The target is triose-phosphate isomerase from Thermogymnomonas acidicola: MADTLYIVNLKHYRNAVGRSFRSFMESMGRFRHVENVVFAIPHVNFPDAHAMDGFRFFAQDIDPSGFGAYTGSVSMDVAMEYGISGTLLNHSERRVSDERIASVVQRAASLSFDVVLCARDAEEVRRFSSLNCRYIAYEPPELIGGNISVSTARPEVIRQAVEIARASGKSLLVGAGIKSRGDVEKSIDLGASGILVASGVVLANSPPDALSSLIV

The starting binder is a 64-residue minibinder: GVHYENYDEIDYDGLSDEEREELFEEATERLDELLAEHRQSDDPQERAELMEEIFYVFIHSTKA

The predicted pose of the binder on its target:
Amino acid sequence: MADTLYIVNLKHYRNAVGRSFRSFMESMGRFRHVENVVFAIPHVNFPDAHAMDGFRFFAQDIDPSGFGAYTGSVSMDVAMEYGISGTLLNHSERRVSDERIASVVQRAASLSFDVVLCARDAEEVRRFSSLNCRYIAYEPPELIGGNISVSTARPEVIRQAVEIARASGKSLLVGAGIKSRGDVEKSIDLGASGILVASGVVLANSPPDALSSLIV
Amino acid sequence: GVHYENYDEIDYDGLSDEEREELFEEATERLDELLAEHRQSDDPQERAELMEEIFYVFIHSTKA
């Protein structure tokens, strides 16, 4: 992945998901066929996503299960049938056990399904660096929801995390508090491979303009 | 500056802001040295041992 990756996490914002999903994604039409822009969407919108060619979609969470007696799961295999090509996992809003993380990562690797494994601290960066997935997203909780981006608050920690992830064969993504193109440029200067954004794009007055303003 | 031989013995809650900054600077310098050694090594065992030390120092640097 040579270009900076932008992952827009729709979460469950009313204007972007459920019955609003198609209208929201139509408004994002300028990002069709833009390979370095990904939308992480709730599973109820997978069928809608399938009908909307040209976008890259990830799940927001996934179970390692395929087809069969898996009542209530979000099946990786079913997601892939709708064109979902990867997932966020272990996001701070939905933490996942070590056992499930390992199962998802192992199965995803065999299926060429991408996993963005969210780490909240250095210990999780260490633990996740041994797993066979391409991406670690570093999002320390003390910076979530604030007005200060992670890259501004502790730039040396981000640089360290990037270099450590790279040494382990991983690409590091930065989230939490990305508000401006300057925040993205700082993250890239520190060596990050991409960024995660949510409300700064999804809840903006014009989400497509907000996302365009972040892309370097 | 301050030099720590065993990060496990540090009482992070008891450090002053200046002591925290000195610890962070020392750990950062050590991480840079270890990362450089890791980049130059082509021995898989040496690389694995370096990564173990790198993670150890990194975890403690983030506590400062």
């Amino acid at each position: 992945m040579a270009d900076t990756l932008y992952i827009v996490n729709l979460k469950h914002y009313r204007n972007a998901v459920g019955r609003s999903f198609r209208s929201f994604m139509e408004s994002m039409g300028r990002f069709r066929h833009v390979e370095n822009v990904v939308f992480a969407i709730p599973h109820v919108n997978f069928p809608d996503a399938h009908a909307m060619d040209g976008f890259r979609f990830f799940a927001q969470d996934i179970d390692p299960s395929g087809f069969g007696a898996y009542t209530g799961s979000v099946s990786m295999d079913v997601a892939m049938e709708y064109g979902i090509s990867g997932t966020l996992l272990n996001h701070s809003e939905r933490r996942v056990s070590d056992e499930r993380i390992a199962s998802v990562v192992q199965r995803a690797a065999s299926l060429s399904f991408d996993v963005v494994l969210c780490a909240r601290d250095a210990e999780e960066v260490r633990r996740f660096s041994s797993l066979n997935c391409r991406y670690i997203a570093y999002e320390p909780p003390e910076l979530i929801g604030g007005n200060i981006s992670v890259s501004t608050a502790r730039p040396e920690v981000i640089r360290q995390a990037v270099e450590i992830a790279r040494a382990s064969g991983k690409s590091l993504l930065v989230g939490a508090g990305i508000k401006s193109r300057g925040d993205v440029e700082k993250s890239i200067d520190l060596g990050a491979s991409g960024i995660l954004v949510a409300s700064g794009v999804v809840l903006a007055n014009s989400p497509p303009d907000a996302l365009s303003s972040l892309i370097v | 500056g301050v030099h720590y031989e065993n990060y496990d013995e540090i009482d992070y809650d008891g450090l002053s802001d200046e002591e925290r900054e000195e610890l962070f600077e020392e750990a950062t310098e050590r991480l840079d040295e270890l990362l450089a050694e890791h980049r130059q090594s082509d021995d898989p065992q040496e690389r694995a041992e370096l990564m173990e030390e790198i993670f150890y120092v990194f975890i403690h640097s983030t506590k400062a």

The site is mostly helical. It combines the target's nonpolar Ala122, Val125, Val157, Ala161, Ile164 and Ala167 with polar and charged residues, including Arg126, Ser129, Glu156, Gln160 and Glu163. Two binder helices lie against it. Below, residues numbered above 100 are the target's and the rest are the binder's.

All structures and binding outcomes here are computed, not measured. Each mutant is made from and compared with the parent, the best design so far.

## Mutant 1

Aspartate 32 to glutamine with histidine 38 to tyrosine gives a large decrease in predicted binding. In the parent's first helix, Asp32 forms a salt bridge with Arg159 and His38 rests against Ala167. The mutant cannot be placed reliably on the target, so neither change can be singled out.

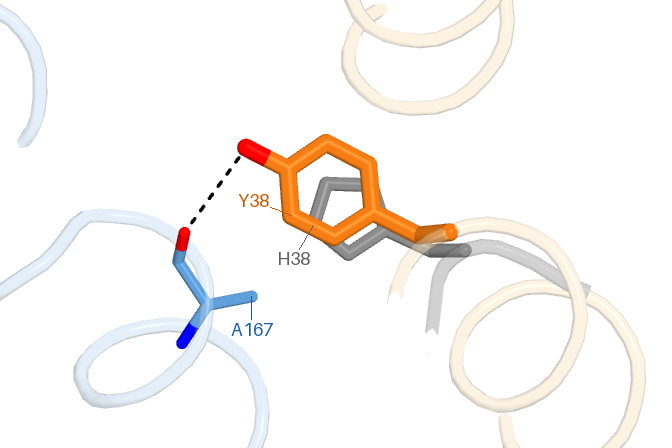
Histidine 38 to tyrosine beside Ala167, with the old side chain gray, the new one orange and the target's residues blue. Here and below, any dashes link polar atoms that lie close in one sampled model; the discussion ignores those that don't recur across predictions.

## Mutant 2

Against the parent, threonine 28 to serine with serine 61 to leucine likely wins on binding. Ser28 keeps threonine's hydrogen bond to Gln160 and adds a backbone one. On the second helix, Leu61 gives up serine's bond to Gln160 and only grazes it. Asp32 now bonds to Gln160 too, while Phe58 trades contact with Gln160 for Val157. The gain may reflect this rearrangement, and both changes carry forward.

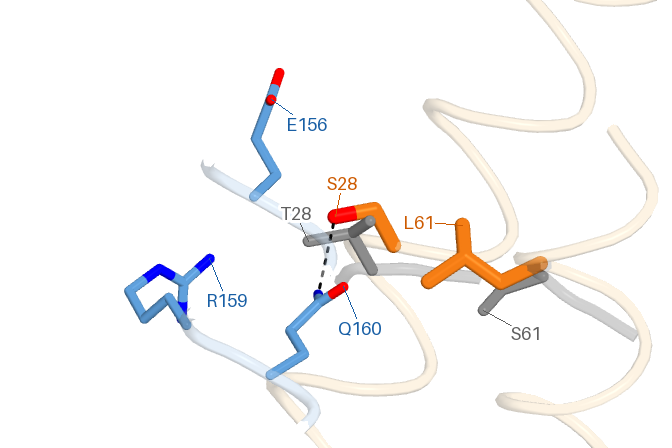
Threonine 28 to serine and serine 61 to leucine, with Glu156, Arg159 and Gln160.

## Mutant 3

Changing aspartate 32 to threonine should make binding tighter. Asp32 pairs with Arg159 but also sits near the negative Glu163. Neutral threonine loses the salt bridge and keeps the hydrogen bond to Gln160, so relief from repulsion plausibly outweighs the lost pairing. Ser28 also gains a bond to Glu156, and Phe58 regains Gln160, though Phe24 loses touch with Arg154. This becomes the parent.

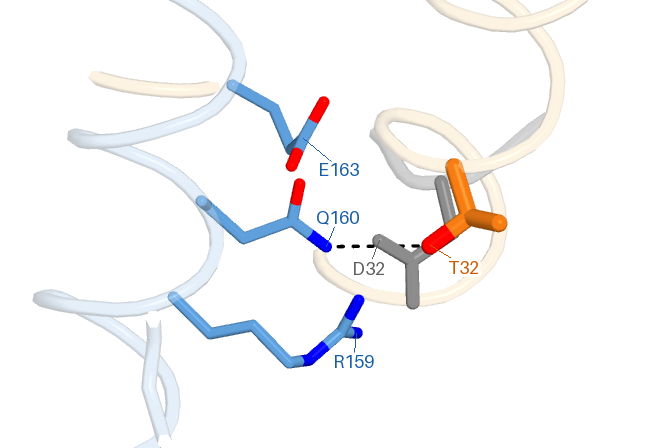
Aspartate 32 to threonine, with Arg159, Gln160 and Glu163.

## Mutant 4

Calculations indicate that glutamate 5 to valine with phenylalanine 55 to tyrosine disfavors the complex. Position 5 is in a loop, with no lasting target contact either way. Tyr55 retains phenylalanine's packing against Arg126, Ser129 and Ile164 and adds hydrogen bonds to Ser129 and Ser168, but Thr62 loses Ala122 and Val157. Accommodating the hydroxyl may shift the second helix, although the loop change could also contribute.

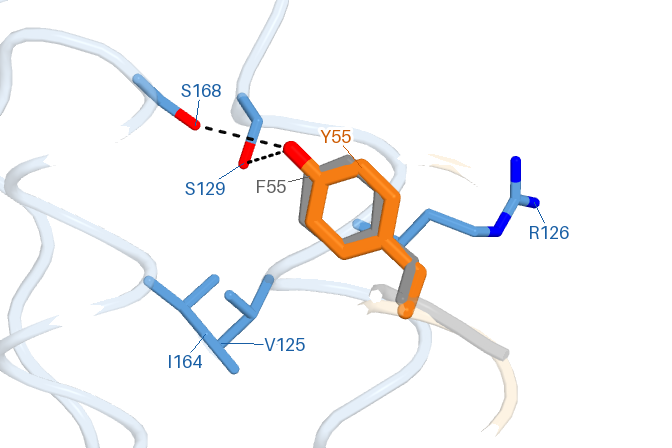
Phenylalanine 55 to tyrosine, with Arg126, Ser129, Ile164 and Ser168.

## Mutant 5

For phenylalanine 58 to valine, predicted binding falls sharply. The parent's ring reaches from the second helix to Ala122, Val125, Val157, Gln160, Ala161 and Ile164, and without it no dependable complex emerges. Valine is hydrophobic too, but probably far too short to fill this largely nonpolar space between the target's helices.

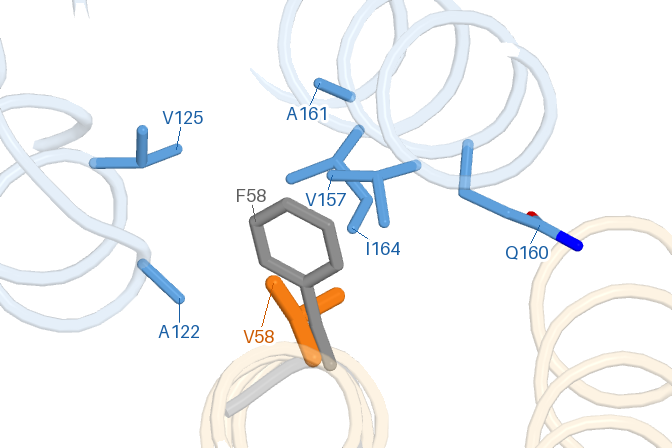
Phenylalanine 58 to valine, laid onto the parent's pose, with Ala122, Val125, Val157, Gln160, Ala161 and Ile164.

## Mutant 6

Serine 28 to tyrosine likely loses to the parent by a wide margin. Serine's small hydroxyl bonds to both Glu156 and Gln160. Tyrosine leans on those residues and keeps the backbone bond to Gln160, but the side-chain bonds disappear, and Thr62 loses Val157. Its hydroxyl presumably sits too far out to replace serine's.

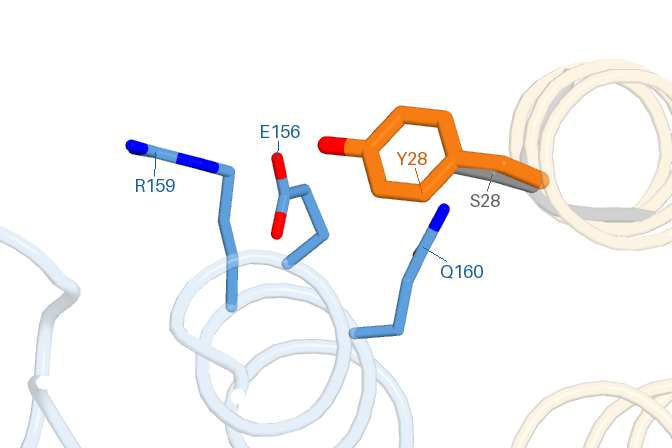
Serine 28 to tyrosine, with Glu156, Arg159 and Gln160.

## Mutant 7

Changing glutamate 9 to asparagine should leave binding about the same. Neither side chain at this loop position makes sustained contact with the target, which probably explains why removing the charge matters so little. The parent keeps Glu9.

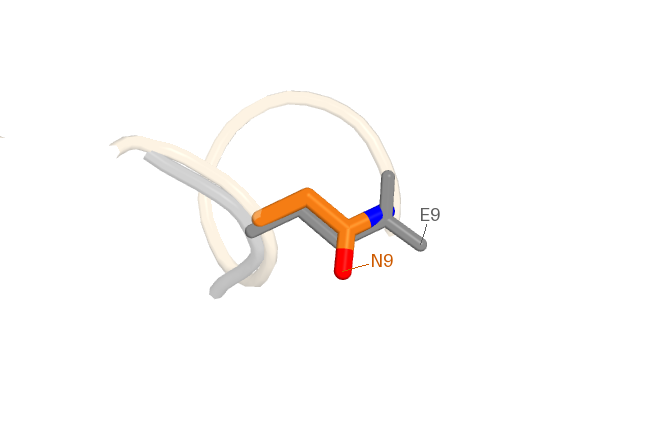
Glutamate 9 to asparagine, with no target residue near enough to draw.

## Mutant 8

Phenylalanine 55 to tryptophan strongly disfavors the modelled complex. The larger ring keeps Arg126, Ser129 and Ile164 and also reaches Val125. However, Phe58 loses Val125, Met51 loses Ala167, and Ser28 no longer packs against Glu156. As with tyrosine, a bigger group here seems to gain local contacts at the expense of the surrounding fit.

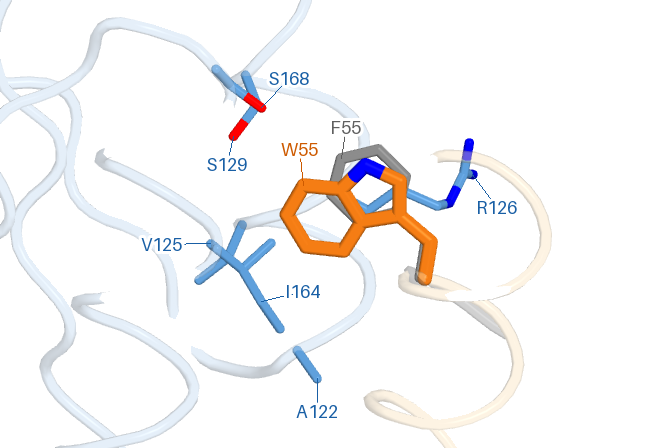
Phenylalanine 55 to tryptophan, with Val125, Arg126, Ser129 and Ile164.

## Mutant 9

Phenylalanine 24 to tyrosine with isoleucine 54 to valine increases predicted binding. On the first helix, Phe24 lies against Glu156 and Val157, whereas Tyr24 lies against Arg154 and Glu156 and hydrogen bonds to the Glu156 backbone. Val54, on the second helix, preserves isoleucine's contact with Ile164. Leu61 gains a backbone bond to Arg154, while His38 eases off Ala167 and Ile59 off Glu123. The new bonds are a plausible explanation, but neither change is tested alone. Both carry forward.

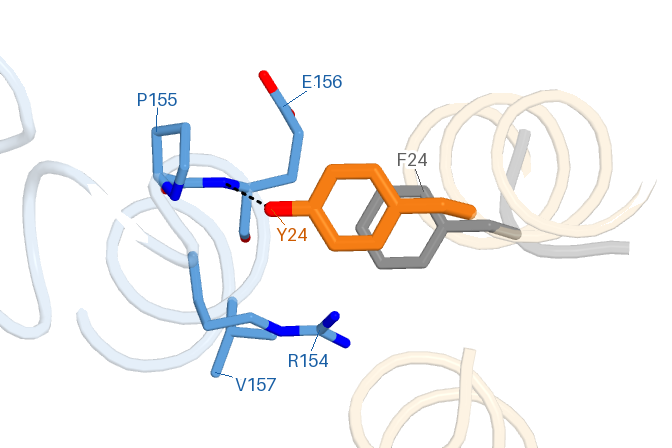
Phenylalanine 24 to tyrosine, with Arg154, Pro155, Glu156 and Val157.

## Mutant 10

Compared with the new parent, phenylalanine 55 to aspartate with lysine 63 to methionine likely loses heavily, and its position on the target is uncertain. Lys63 has no steady contact to lose, so suspicion falls on position 55. Aspartate might seem a partner for Arg126, but it removes the ring and puts a charge beside nonpolar Ile164.

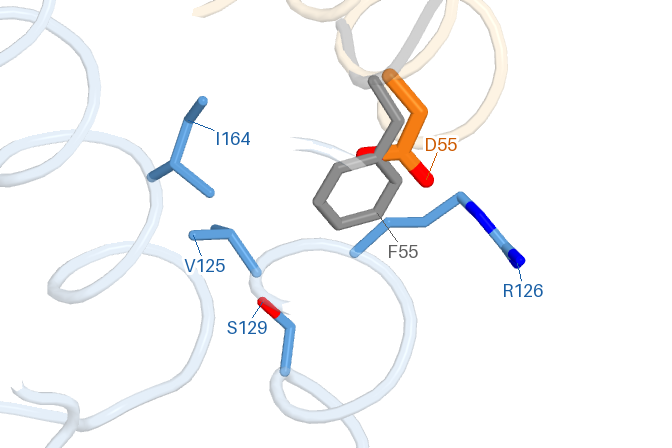
Phenylalanine 55 to aspartate, laid onto the parent's pose, with Val125, Arg126, Ser129 and Ile164.

## Mutant 11

Combining tyrosine 24 to arginine with phenylalanine 58 to isoleucine should make binding much weaker. No convincing bound arrangement is found. Arginine replaces the ring that lies against Arg154 and could repel that residue, while isoleucine, like valine, lacks the reach of Phe58. The valine result suggests position 58 could be enough to explain the loss, leaving arginine's own effect unknown.

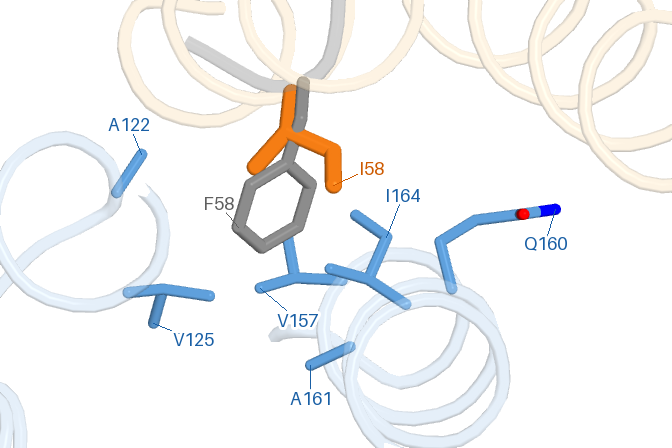
Phenylalanine 58 to isoleucine, laid onto the parent's pose, with Ala122, Val125, Val157, Gln160, Ala161 and Ile164.

## Mutant 12

By calculation, leucine 35 to isoleucine with histidine 38 to phenylalanine strongly disfavors the complex. Leu35, on the first helix, touches Glu163 and Ile164, but Ile35 keeps only Glu163. Phe38 settles against Ala167, which histidine only brushes, while Met51 loses that same contact. Leucine's shape may fit better, or Phe38 may displace Met51; the pair cannot separate these explanations.

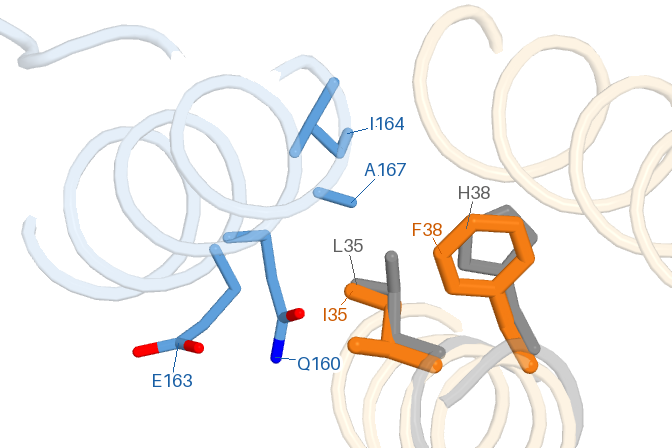
Leucine 35 to isoleucine and histidine 38 to phenylalanine, with Glu163, Ile164 and Ala167.

## Mutant 13

Leucine 35 to tyrosine brings a steep drop in predicted binding. The mutant has no trustworthy pose, so its contacts cannot be read. Taken with the isoleucine mutant, this suggests that the space beside Glu163 and Ile164 is selective for shape and poorly suited to a long, rigid ring.

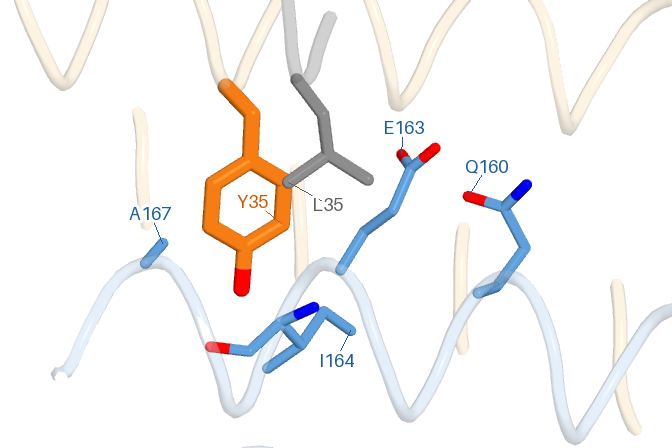
Leucine 35 to tyrosine, with Gln160, Glu163, Ile164 and Ala167.

## Mutant 14

Lysine 63 to alanine likely ties with the parent. Neither residue engages the target steadily from this end of the second helix. Lys63 stays, but its apparent dispensability strengthens the case against Asp55 in mutant 10.

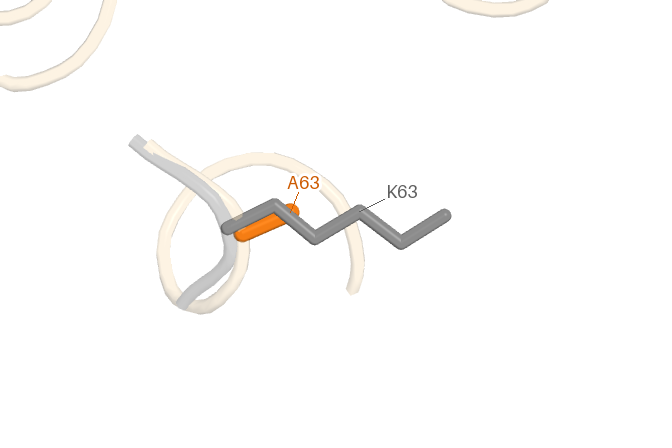
Lysine 63 to alanine, with no target residue close enough to show.

## Mutant 15

Introducing serine 28 to lysine with arginine 39 to leucine should weaken binding greatly, and no reliable complex is obtained. Lysine replaces the short hydroxyl that bonds to Glu156 and Gln160, while leucine cannot reproduce Arg39's salt bridge from the first helix to Glu163. Either loss could be responsible.

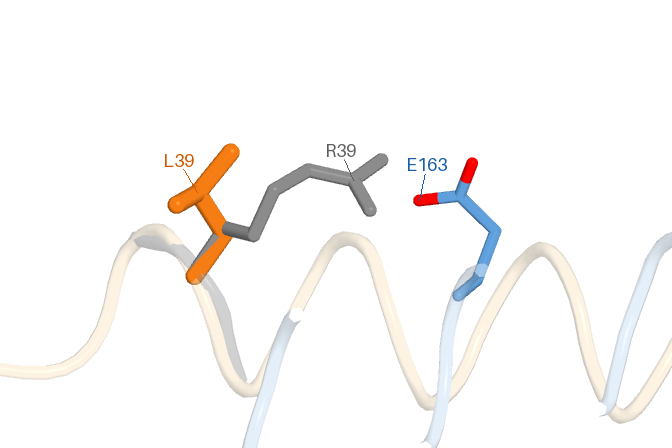
Arginine 39 to leucine, laid onto the parent's pose, with Glu163.

## Mutant 16

The calculations show leucine 61 to tryptophan strongly disfavoring the complex. In this parent, Leu61 packs against Val157 and Gln160. Tryptophan keeps both and reaches Glu156, but loses the backbone bond to Arg154. Tyr24 also loses its bond and packing with Glu156, and Ser28 its packing there. The ring seems to crowd out these neighbors, and new contacts from His38 to Ala167 and from Ile59 to Glu123 and Arg126 do not compensate.

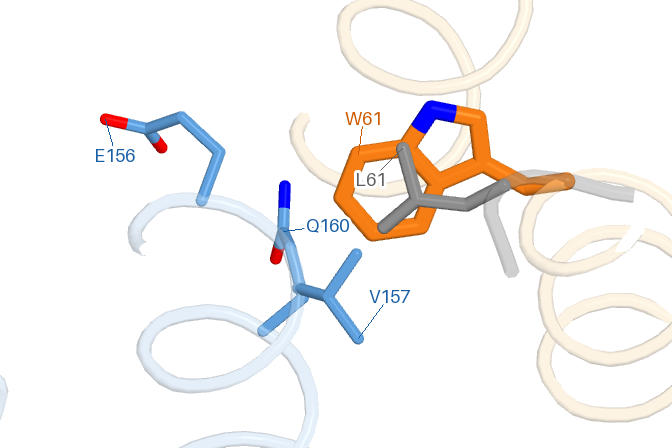
Leucine 61 to tryptophan, with Glu156, Val157 and Gln160.

## Mutant 17

Serine 28 to glutamine with phenylalanine 55 to aspartate markedly decreases predicted binding and leaves the pose unresolved. Glutamine can hydrogen bond, but may be too long to bridge Glu156 and Gln160 as serine does. Aspartate again removes the ring from Arg126, Ser129 and Ile164. Since both helices are altered, the blame cannot be divided.

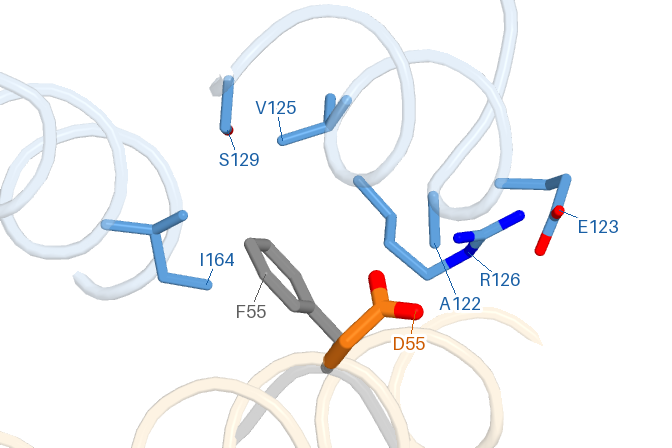
Phenylalanine 55 to aspartate, laid onto the parent's pose, with Val125, Arg126, Ser129 and Ile164.

## What the predictions favor

The best design is mutant 9: GVHYENYDEIDYDGLSDEEREELYEEASERLTELLAEHRQSDDPQERAELMEEVFYVFIHLTKA

It carries Tyr24, Ser28, Thr32, Val54 and Leu61. Its interface is modelled with confidence, and it is predicted to bind far better than the starting design.

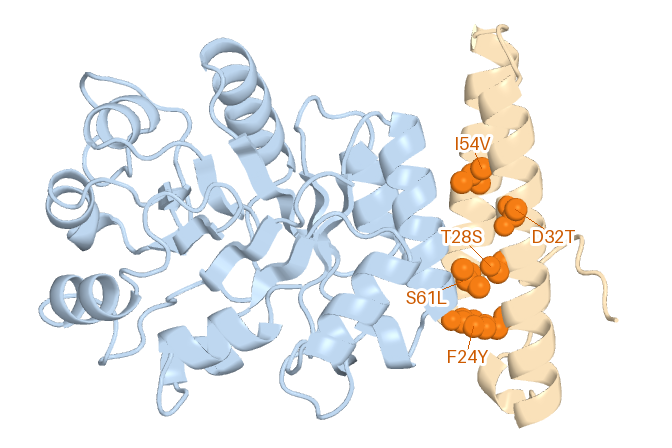
The final complex, with the target pale blue, the binder pale orange and the changed side chains as orange spheres.

The predictions favor a closely fitted hydrophobic face on the second helix. Phenylalanine at 58 fills the space around Val125, Ala161 and Ile164, and phenylalanine at 55 covers Arg126, Ser129 and Ile164. Leu61 lies against Val157, with Met51, Val54, Ile59 and Thr62 completing the face.

On the first helix, they favor small, neutral hydroxyl side chains near Gln160: serine at 28, which also bonds to Glu156, and threonine at 32. Leucine suits position 35. Tyr24 bonds to the Glu156 backbone and Arg39 pairs with Glu163, though neither is tested alone. Positions 9 and 63 appear tolerant.

The changes to avoid, on these predictions, are shrinking Phe58, enlarging or charging Phe55, putting bulky rings at 28, 35 or 61, and placing a negative charge at 32 near Glu163. An added contact seems worthwhile only when the neighboring fit survives.